The binder covers a patch of the bacterial mRNA interferase YafQ where a largely hydrophobic helix face lies beside a strand and the loop leading into it. The binder is a nanobody of 119 residues, and both chains are numbered sequentially, with no antibody numbering scheme. All structures and effects on binding here are a prediction model's estimates, presumably sensible but not measured.

Target sequence: MRITDTQATKLFLYITMLLKNEALPKIARDHSLQGEWIDFREFHIGGDTLVIYKTNDQNVYLARVGSHAQLFK

Starting nanobody: ELQLVESGGGLVQAGGSLTVSCAASGDNYDIFLMGWSRQAPGKERELVAEIFLDSIATYADTVKGRFTISRDNAKNTLYLQMNSLKPEDTAMYYCAAIAMRGAIVSKHWGQGTQVTVSG

A model of the two together, with the target as the first chain:
Amino acid sequence: MRITDTQATKLFLYITMLLKNEALPKIARDHSLQGEWIDFREFHIGGDTLVIYKTNDQNVYLARVGSHAQLFK
Amino acid sequence: ELQLVESGGGLVQAGGSLTVSCAASGDNYDIFLMGWSRQAPGKERELVAEIFLDSIATYADTVKGRFTISRDNAKNTLYLQMNSLKPEDTAMYYCAAIAMRGAIVSKHWGQGTQVTVSG
């Protein structure tokens, strides 16, 4: 999956905010997932591109990056 | 492991200046954020300054106008220039980084360098 420079900047910014225990901006639409992804969350980095992740106090694990169609076939 | 090694701390008179440095080393890390935090005895660690992707710097209100953060991209070295130092600036100064290796992004801390400002 190729992302734009603007998307990469948002990705890094949002991960940084998570590790600092700051709320993500509303446009990121950060939320919990269900079903097979029950322990994961997602945020959006512009366009149809989203990031599936999970986190603890010290780490963010990036599970998937892609379009909604690519990640939830 | 990403290693952060601070240097440049010491004893300085009030009104003086000091530069502290932090060298980052480690294989396969992409560093998104570097910054300085400080902790005085009996107090909580507080953010002093940080720089995101070596372009956007932010500062605590207590140091604005006196401290300057910068990063040398080629050396992965972070600097904090501290001017007009006050006794209240006395603290252990810690380098921190947020960096990615593989699919994991983590926060990393150095061991700290002591800055003591005498009046």

At the start, CDR1 and CDR2 meet the target helix at Phe12, Leu13, Thr16 and Lys20. CDR3 touches the same helix and forms backbone hydrogen bonds with Val60 and Leu62 of the target strand.

## Step 1: Ile98 to tyrosine

The first mutation puts tyrosine in place of Ile98, a CDR3 residue resting on target Thr16 and Leu19. The calculation favors it, and it becomes the current lead. Tyrosine keeps both contacts and also reaches target Lys20. Covering more of the helix may outweigh the contacts lost elsewhere: binder Phe52 and Val105 leave target Leu13 and Leu19 respectively, and binder Ser106 loses its hydrogen bond to target Asn59.

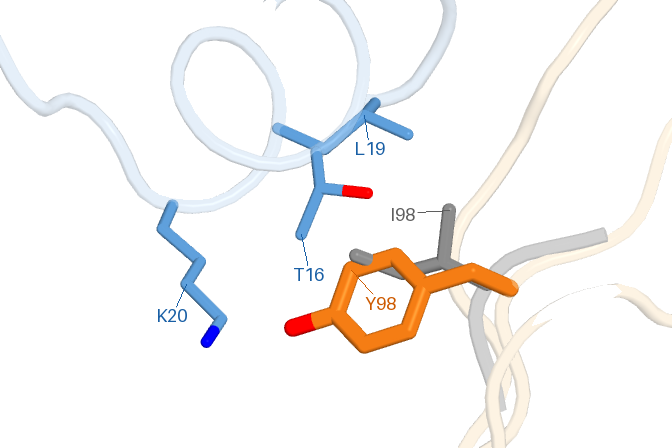
Tyrosine (orange) in place of Ile98 (gray), with target Thr16, Leu19 and Lys20 in blue. In every panel, a dashed line is a polar contact in that particular model; the discussion ignores those that don't recur across predictions.

## Step 2: Val105 to threonine

Threonine goes in place of Val105 in CDR3, which touches target Ile15 and Leu62 and pairs its backbone with target Val60. This is predicted to be very harmful, so valine stays. Threonine keeps Ile15 and the pairing, and adds a hydrogen bond to the Val60 backbone, but loses Leu62. The two side chains are similar in size, so the likely cost is a hydroxyl in greasy surroundings.

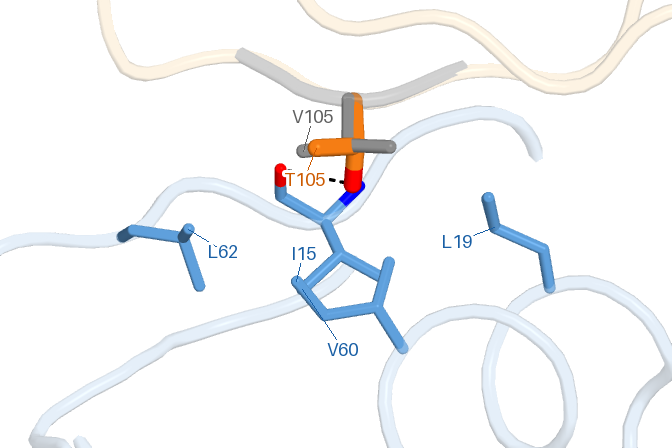
Threonine in place of Val105, with target Ile15, Leu19, Val60 and Leu62.

## Step 3: Phe52 to tyrosine

In CDR2, tyrosine is tried in place of Phe52, which lies against target Phe12. The change is predicted to be harmless but brings no gain, and the lead stands. Tyrosine makes no lasting contact with the target, suggesting that this ring contact contributes little in the current lead.

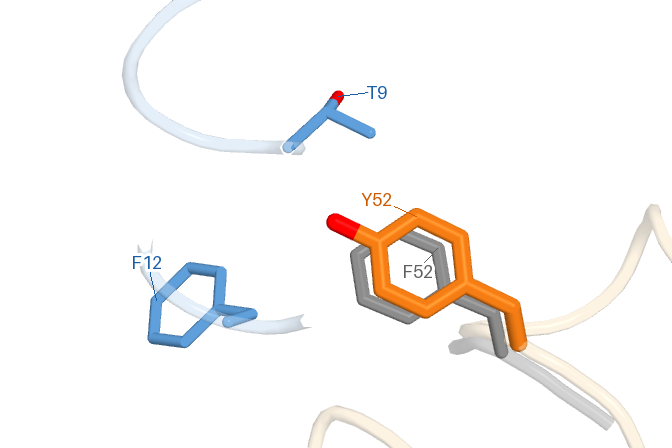
Tyrosine in place of Phe52, near target Thr9 and Phe12.

## Step 4: Val105 to leucine

This step puts leucine in place of Val105, which sits against target Ile15 and Leu62 and bonds to the Val60 backbone. The result is a poorer predicted binder and is dropped. Leucine holds those contacts and adds target Phe12, but binder Leu33 comes away from target Thr16, and binder Phe52 from Phe12. The extra bulk may prop the other loops off the helix.

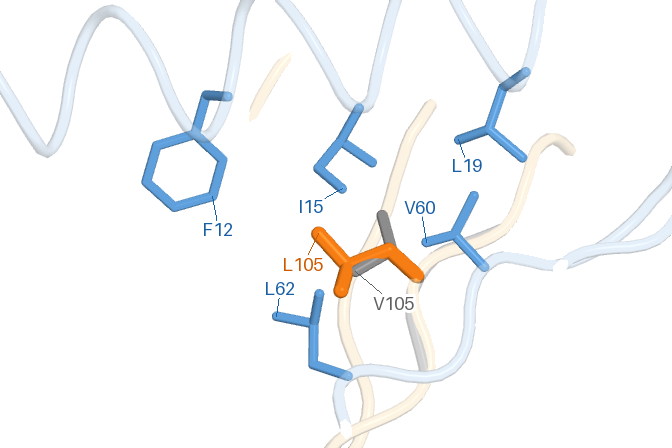
Leucine in place of Val105, among target Phe12, Ile15, Leu19, Val60 and Leu62.

## Step 5: Tyr98 to lysine

Lysine goes in place of Tyr98, whose side chain spans target Thr16, Leu19 and Lys20. The calculation strongly disfavors it, and tyrosine remains. The model can no longer place the nanobody reliably. Plausibly, lysine lacks the packing surface of isoleucine or tyrosine and brings a positive charge too near target Lys20.

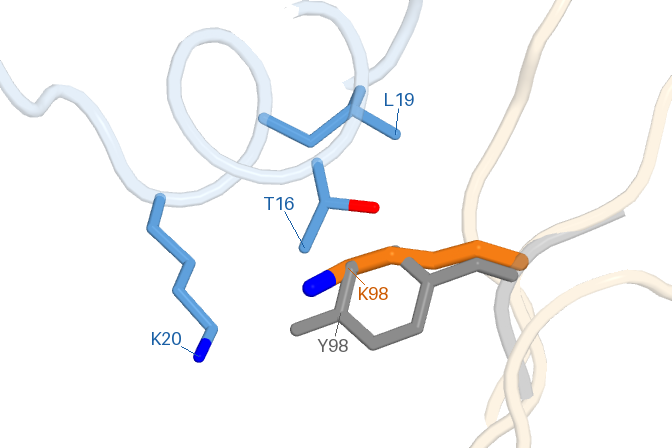
Lysine in place of Tyr98, with target Thr16, Leu19 and Lys20.

## Step 6: Ile104 to valine

Next comes valine in place of Ile104, a CDR3 residue touching target Asn59. The two designs are about level by the score, so the lead is unchanged. Valine still meets Asn59, although binder Val105 loses target Leu62. Isoleucine's extra carbon seems to matter little.

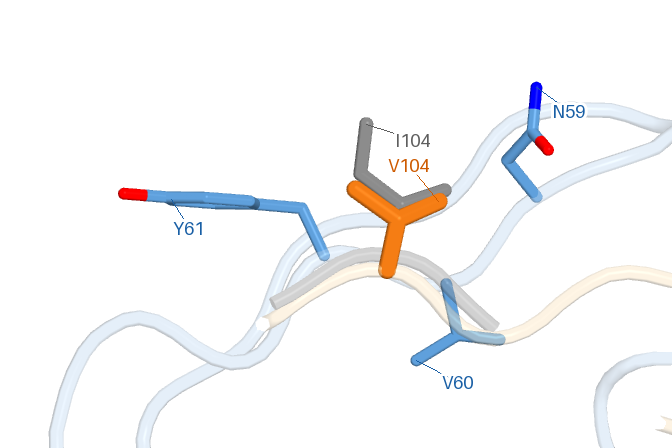
Valine in place of Ile104, beside target Asn59, Val60 and Tyr61.

## Step 7: Glu50 to tryptophan

The mutation is tryptophan in place of Glu50, the CDR2 residue that forms a salt bridge with target Lys20. It is predicted to diminish binding sharply and is discarded. No trustworthy arrangement of the complex emerges. The lost charge pair, the bulky ring or both could be responsible.

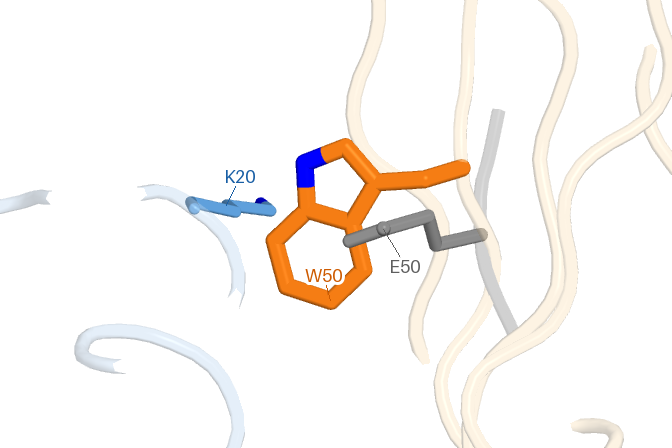
Tryptophan in place of Glu50, with target Lys20.

## Step 8: Phe32 to asparagine

In CDR1, asparagine goes in place of Phe32, which leans on target Phe12. This design is far inferior by the score, and phenylalanine stays. The nanobody's position becomes uncertain, leaving no contacts to interpret. A small polar amide is probably a poor substitute for one aromatic ring against another.

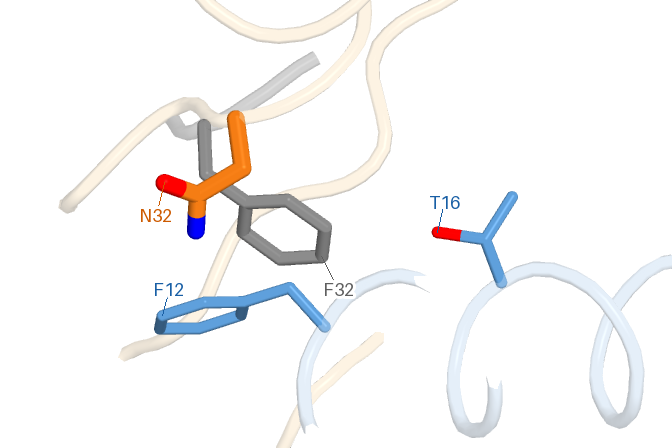
Asparagine in place of Phe32, near target Phe12 and Thr16.

## Step 9: Lys107 to arginine

Arginine is tried in place of Lys107, a CDR3 residue that only grazes target Leu19, Lys20 and Gln58. The mutation is predicted to boost binding and joins Tyr98 in the current lead. Arginine forms a hydrogen bond to the backbone of target Leu19. Since the charge is unchanged, the gain may come from the reach and hydrogen-bonding geometry of its guanidinium group.

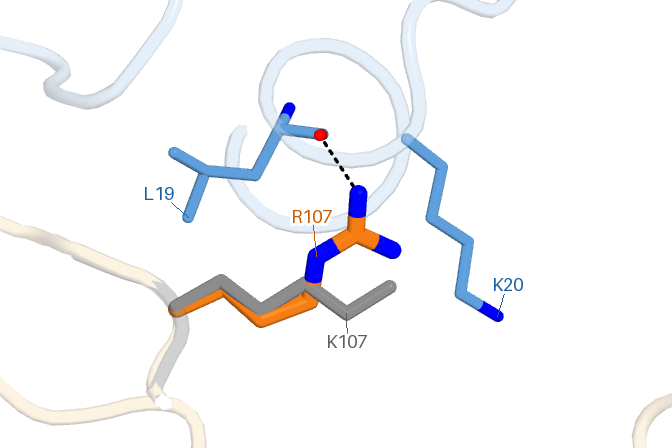
Arginine in place of Lys107, with target Leu19 and Lys20.

## Step 10: Val105 to alanine

Alanine goes in place of Val105, which still contacts target Ile15 and Leu62 and pairs with the Val60 backbone. This is a better predicted binder and becomes the current lead. Alanine keeps only the backbone bond, but binder Phe32 gains target Ile15, binder Phe52 regains target Leu13, and binder Leu53 reaches target Thr9. A smaller nonpolar side chain apparently lets CDR1 and CDR2 settle onto the helix.

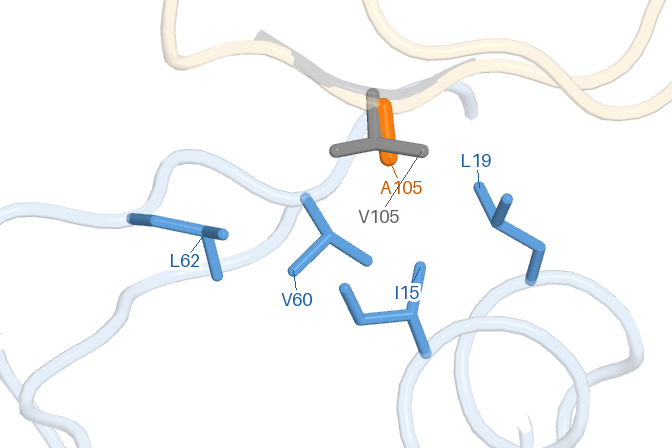
Alanine in place of Val105, with target Ile15, Leu19, Val60 and Leu62.

## Step 11: Phe32 to glutamate

This step puts glutamate in place of Phe32, now touching target Phe12 and Ile15. It is heavily disfavored by the calculation and is not kept. Glutamate retains only Phe12, while binder Phe52 loses target Leu13 and binder Leu53 loses target Thr9 and Phe12. New contacts from binder Ile104 to target Tyr61 and binder Arg107 to target Leu19 do not compensate. As with asparagine, a polar group seems ill suited to this hydrophobic patch.

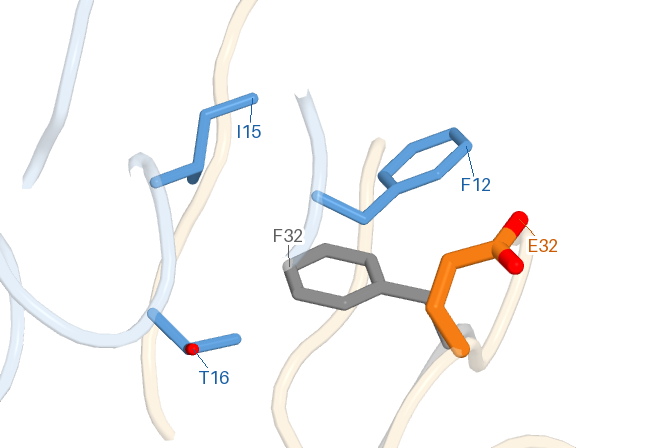
Glutamate in place of Phe32, beside target Phe12, Ile15 and Thr16.

## Step 12: Ala103 to valine

In CDR3, valine goes in place of Ala103, which touches target Tyr61 and pairs its backbone with target Leu62. The calculation has no real preference, so alanine stays. Valine keeps both interactions and adds packing against Leu62. The backbone bond, available to either residue, may be what counts here.

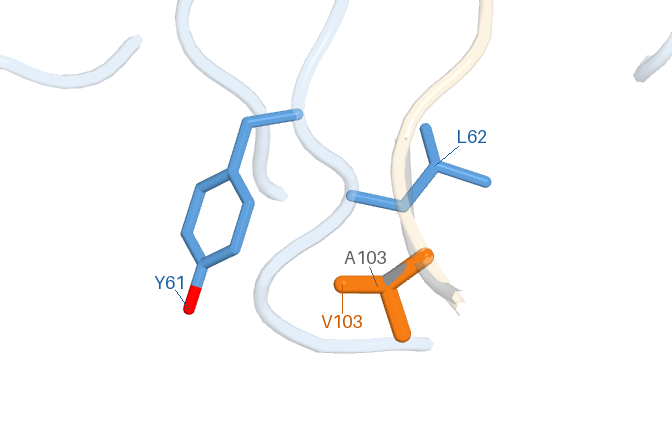
Valine in place of Ala103, with target Tyr61 and Leu62.

## Step 13: Ile104 to leucine

Leucine is tried in place of Ile104, which rests against target Asn59. The mutation is predicted to be neither helpful nor harmful, and the lead holds. Leucine touches target Tyr61 as well as Asn59, but the added contact is perhaps too peripheral to matter.

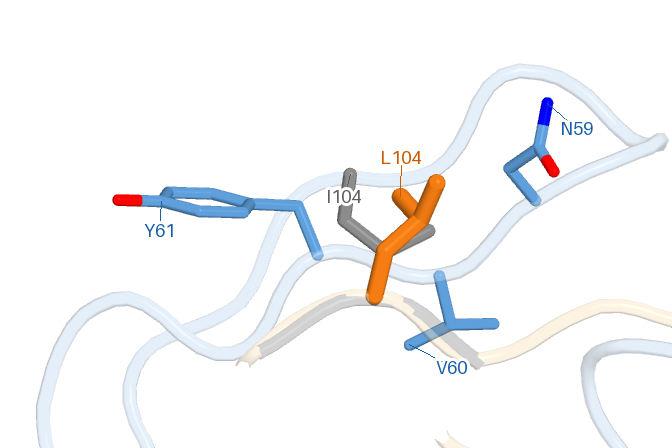
Leucine in place of Ile104, near target Asn59, Val60 and Tyr61.

## Step 14: Ser106 to phenylalanine

Phenylalanine goes in place of Ser106, a CDR3 residue in only glancing contact with target Leu19, Gln58 and Asn59. Predicted binding is about the same, and serine is retained. The ring engages those residues just as lightly. Binder Leu33 loses target Thr16 and binder Arg107 loses its bond to Leu19, and the contacts do not explain why this costs so little.

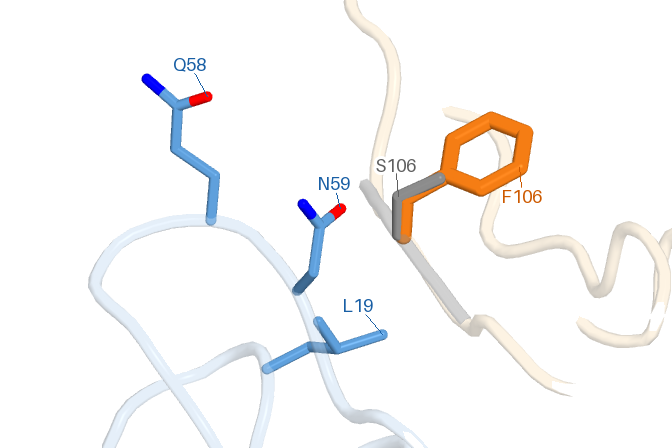
Phenylalanine in place of Ser106, with target Leu19, Gln58 and Asn59.

## Step 15: Ile104 to valine

Valine in place of Ile104, the neighbor of target Asn59, is now tested in a lead carrying Ala105 and Arg107. It is again predicted to be harmless, with no gain, and is not adopted. Valine touches target Asn59 and Tyr61, while binder Ala103 loses Tyr61, so one contact may simply stand in for another.

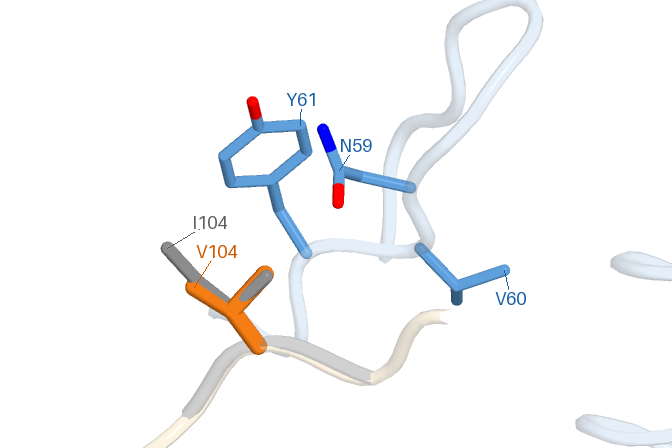
Valine in place of Ile104, with target Asn59, Val60 and Tyr61.

## Step 16: Ala105 to glutamine

Glutamine goes in place of Ala105, whose only contact is its backbone bond to target Val60. The result is a much poorer predicted binder, and alanine stays. Glutamine keeps the bond and presses against target Ile15, Val60 and Leu62, and binder Arg107 gains packing with target Leu19. However, the helix contacts that arrived with alanine disappear. Glutamine likely combines the drawbacks of leucine's bulk and threonine's polarity.

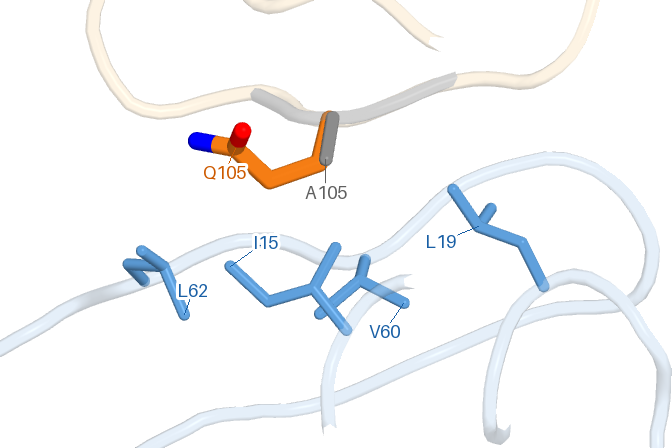
Glutamine in place of Ala105, among target Ile15, Leu19, Val60 and Leu62.

## The resulting design

The best design is the lead from step 10, with tyrosine in place of Ile98, alanine in place of Val105 and arginine in place of Lys107. It is far superior to the start by the score, and its interface is predicted with confidence. In this model, binder Tyr98 lies on target Leu19 and Lys20, and binder Met100 touches target Phe12 and Leu62.

Final sequence: ELQLVESGGGLVQAGGSLTVSCAASGDNYDIFLMGWSRQAPGKERELVAEIFLDSIATYADTVKGRFTISRDNAKNTLYLQMNSLKPEDTAMYYCAAYAMRGAIASRHWGQGTQVTVSG

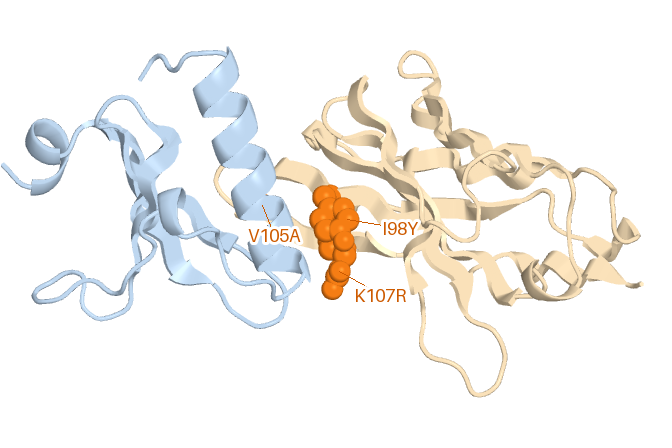
The whole final complex, with the target pale blue, the binder pale orange and the side chains that differ from the start as orange spheres.

## What YafQ asks of a binder

Along the target helix, the predictions favor aromatic packing: binder Phe32 against target Phe12 and Ile15, and binder Tyr98 against target Leu19 and Lys20. They also favor glutamate at binder position 50, paired with target Lys20, and arginine at 107, within reach of the target Leu19 backbone.

Along the target strand, binder positions 103 and 105 supply backbone hydrogen bonds. Position 105 does best with a small nonpolar side chain, probably because that leaves room for contacts elsewhere. Binder positions 52, 103, 104 and 106 tolerate the substitutions tried without benefiting from them.

In the binder, the predictions argue against polar or charged residues at 32, lysine at 98, tryptophan at 50, and bulky or polar side chains at 105, even when these add local contacts.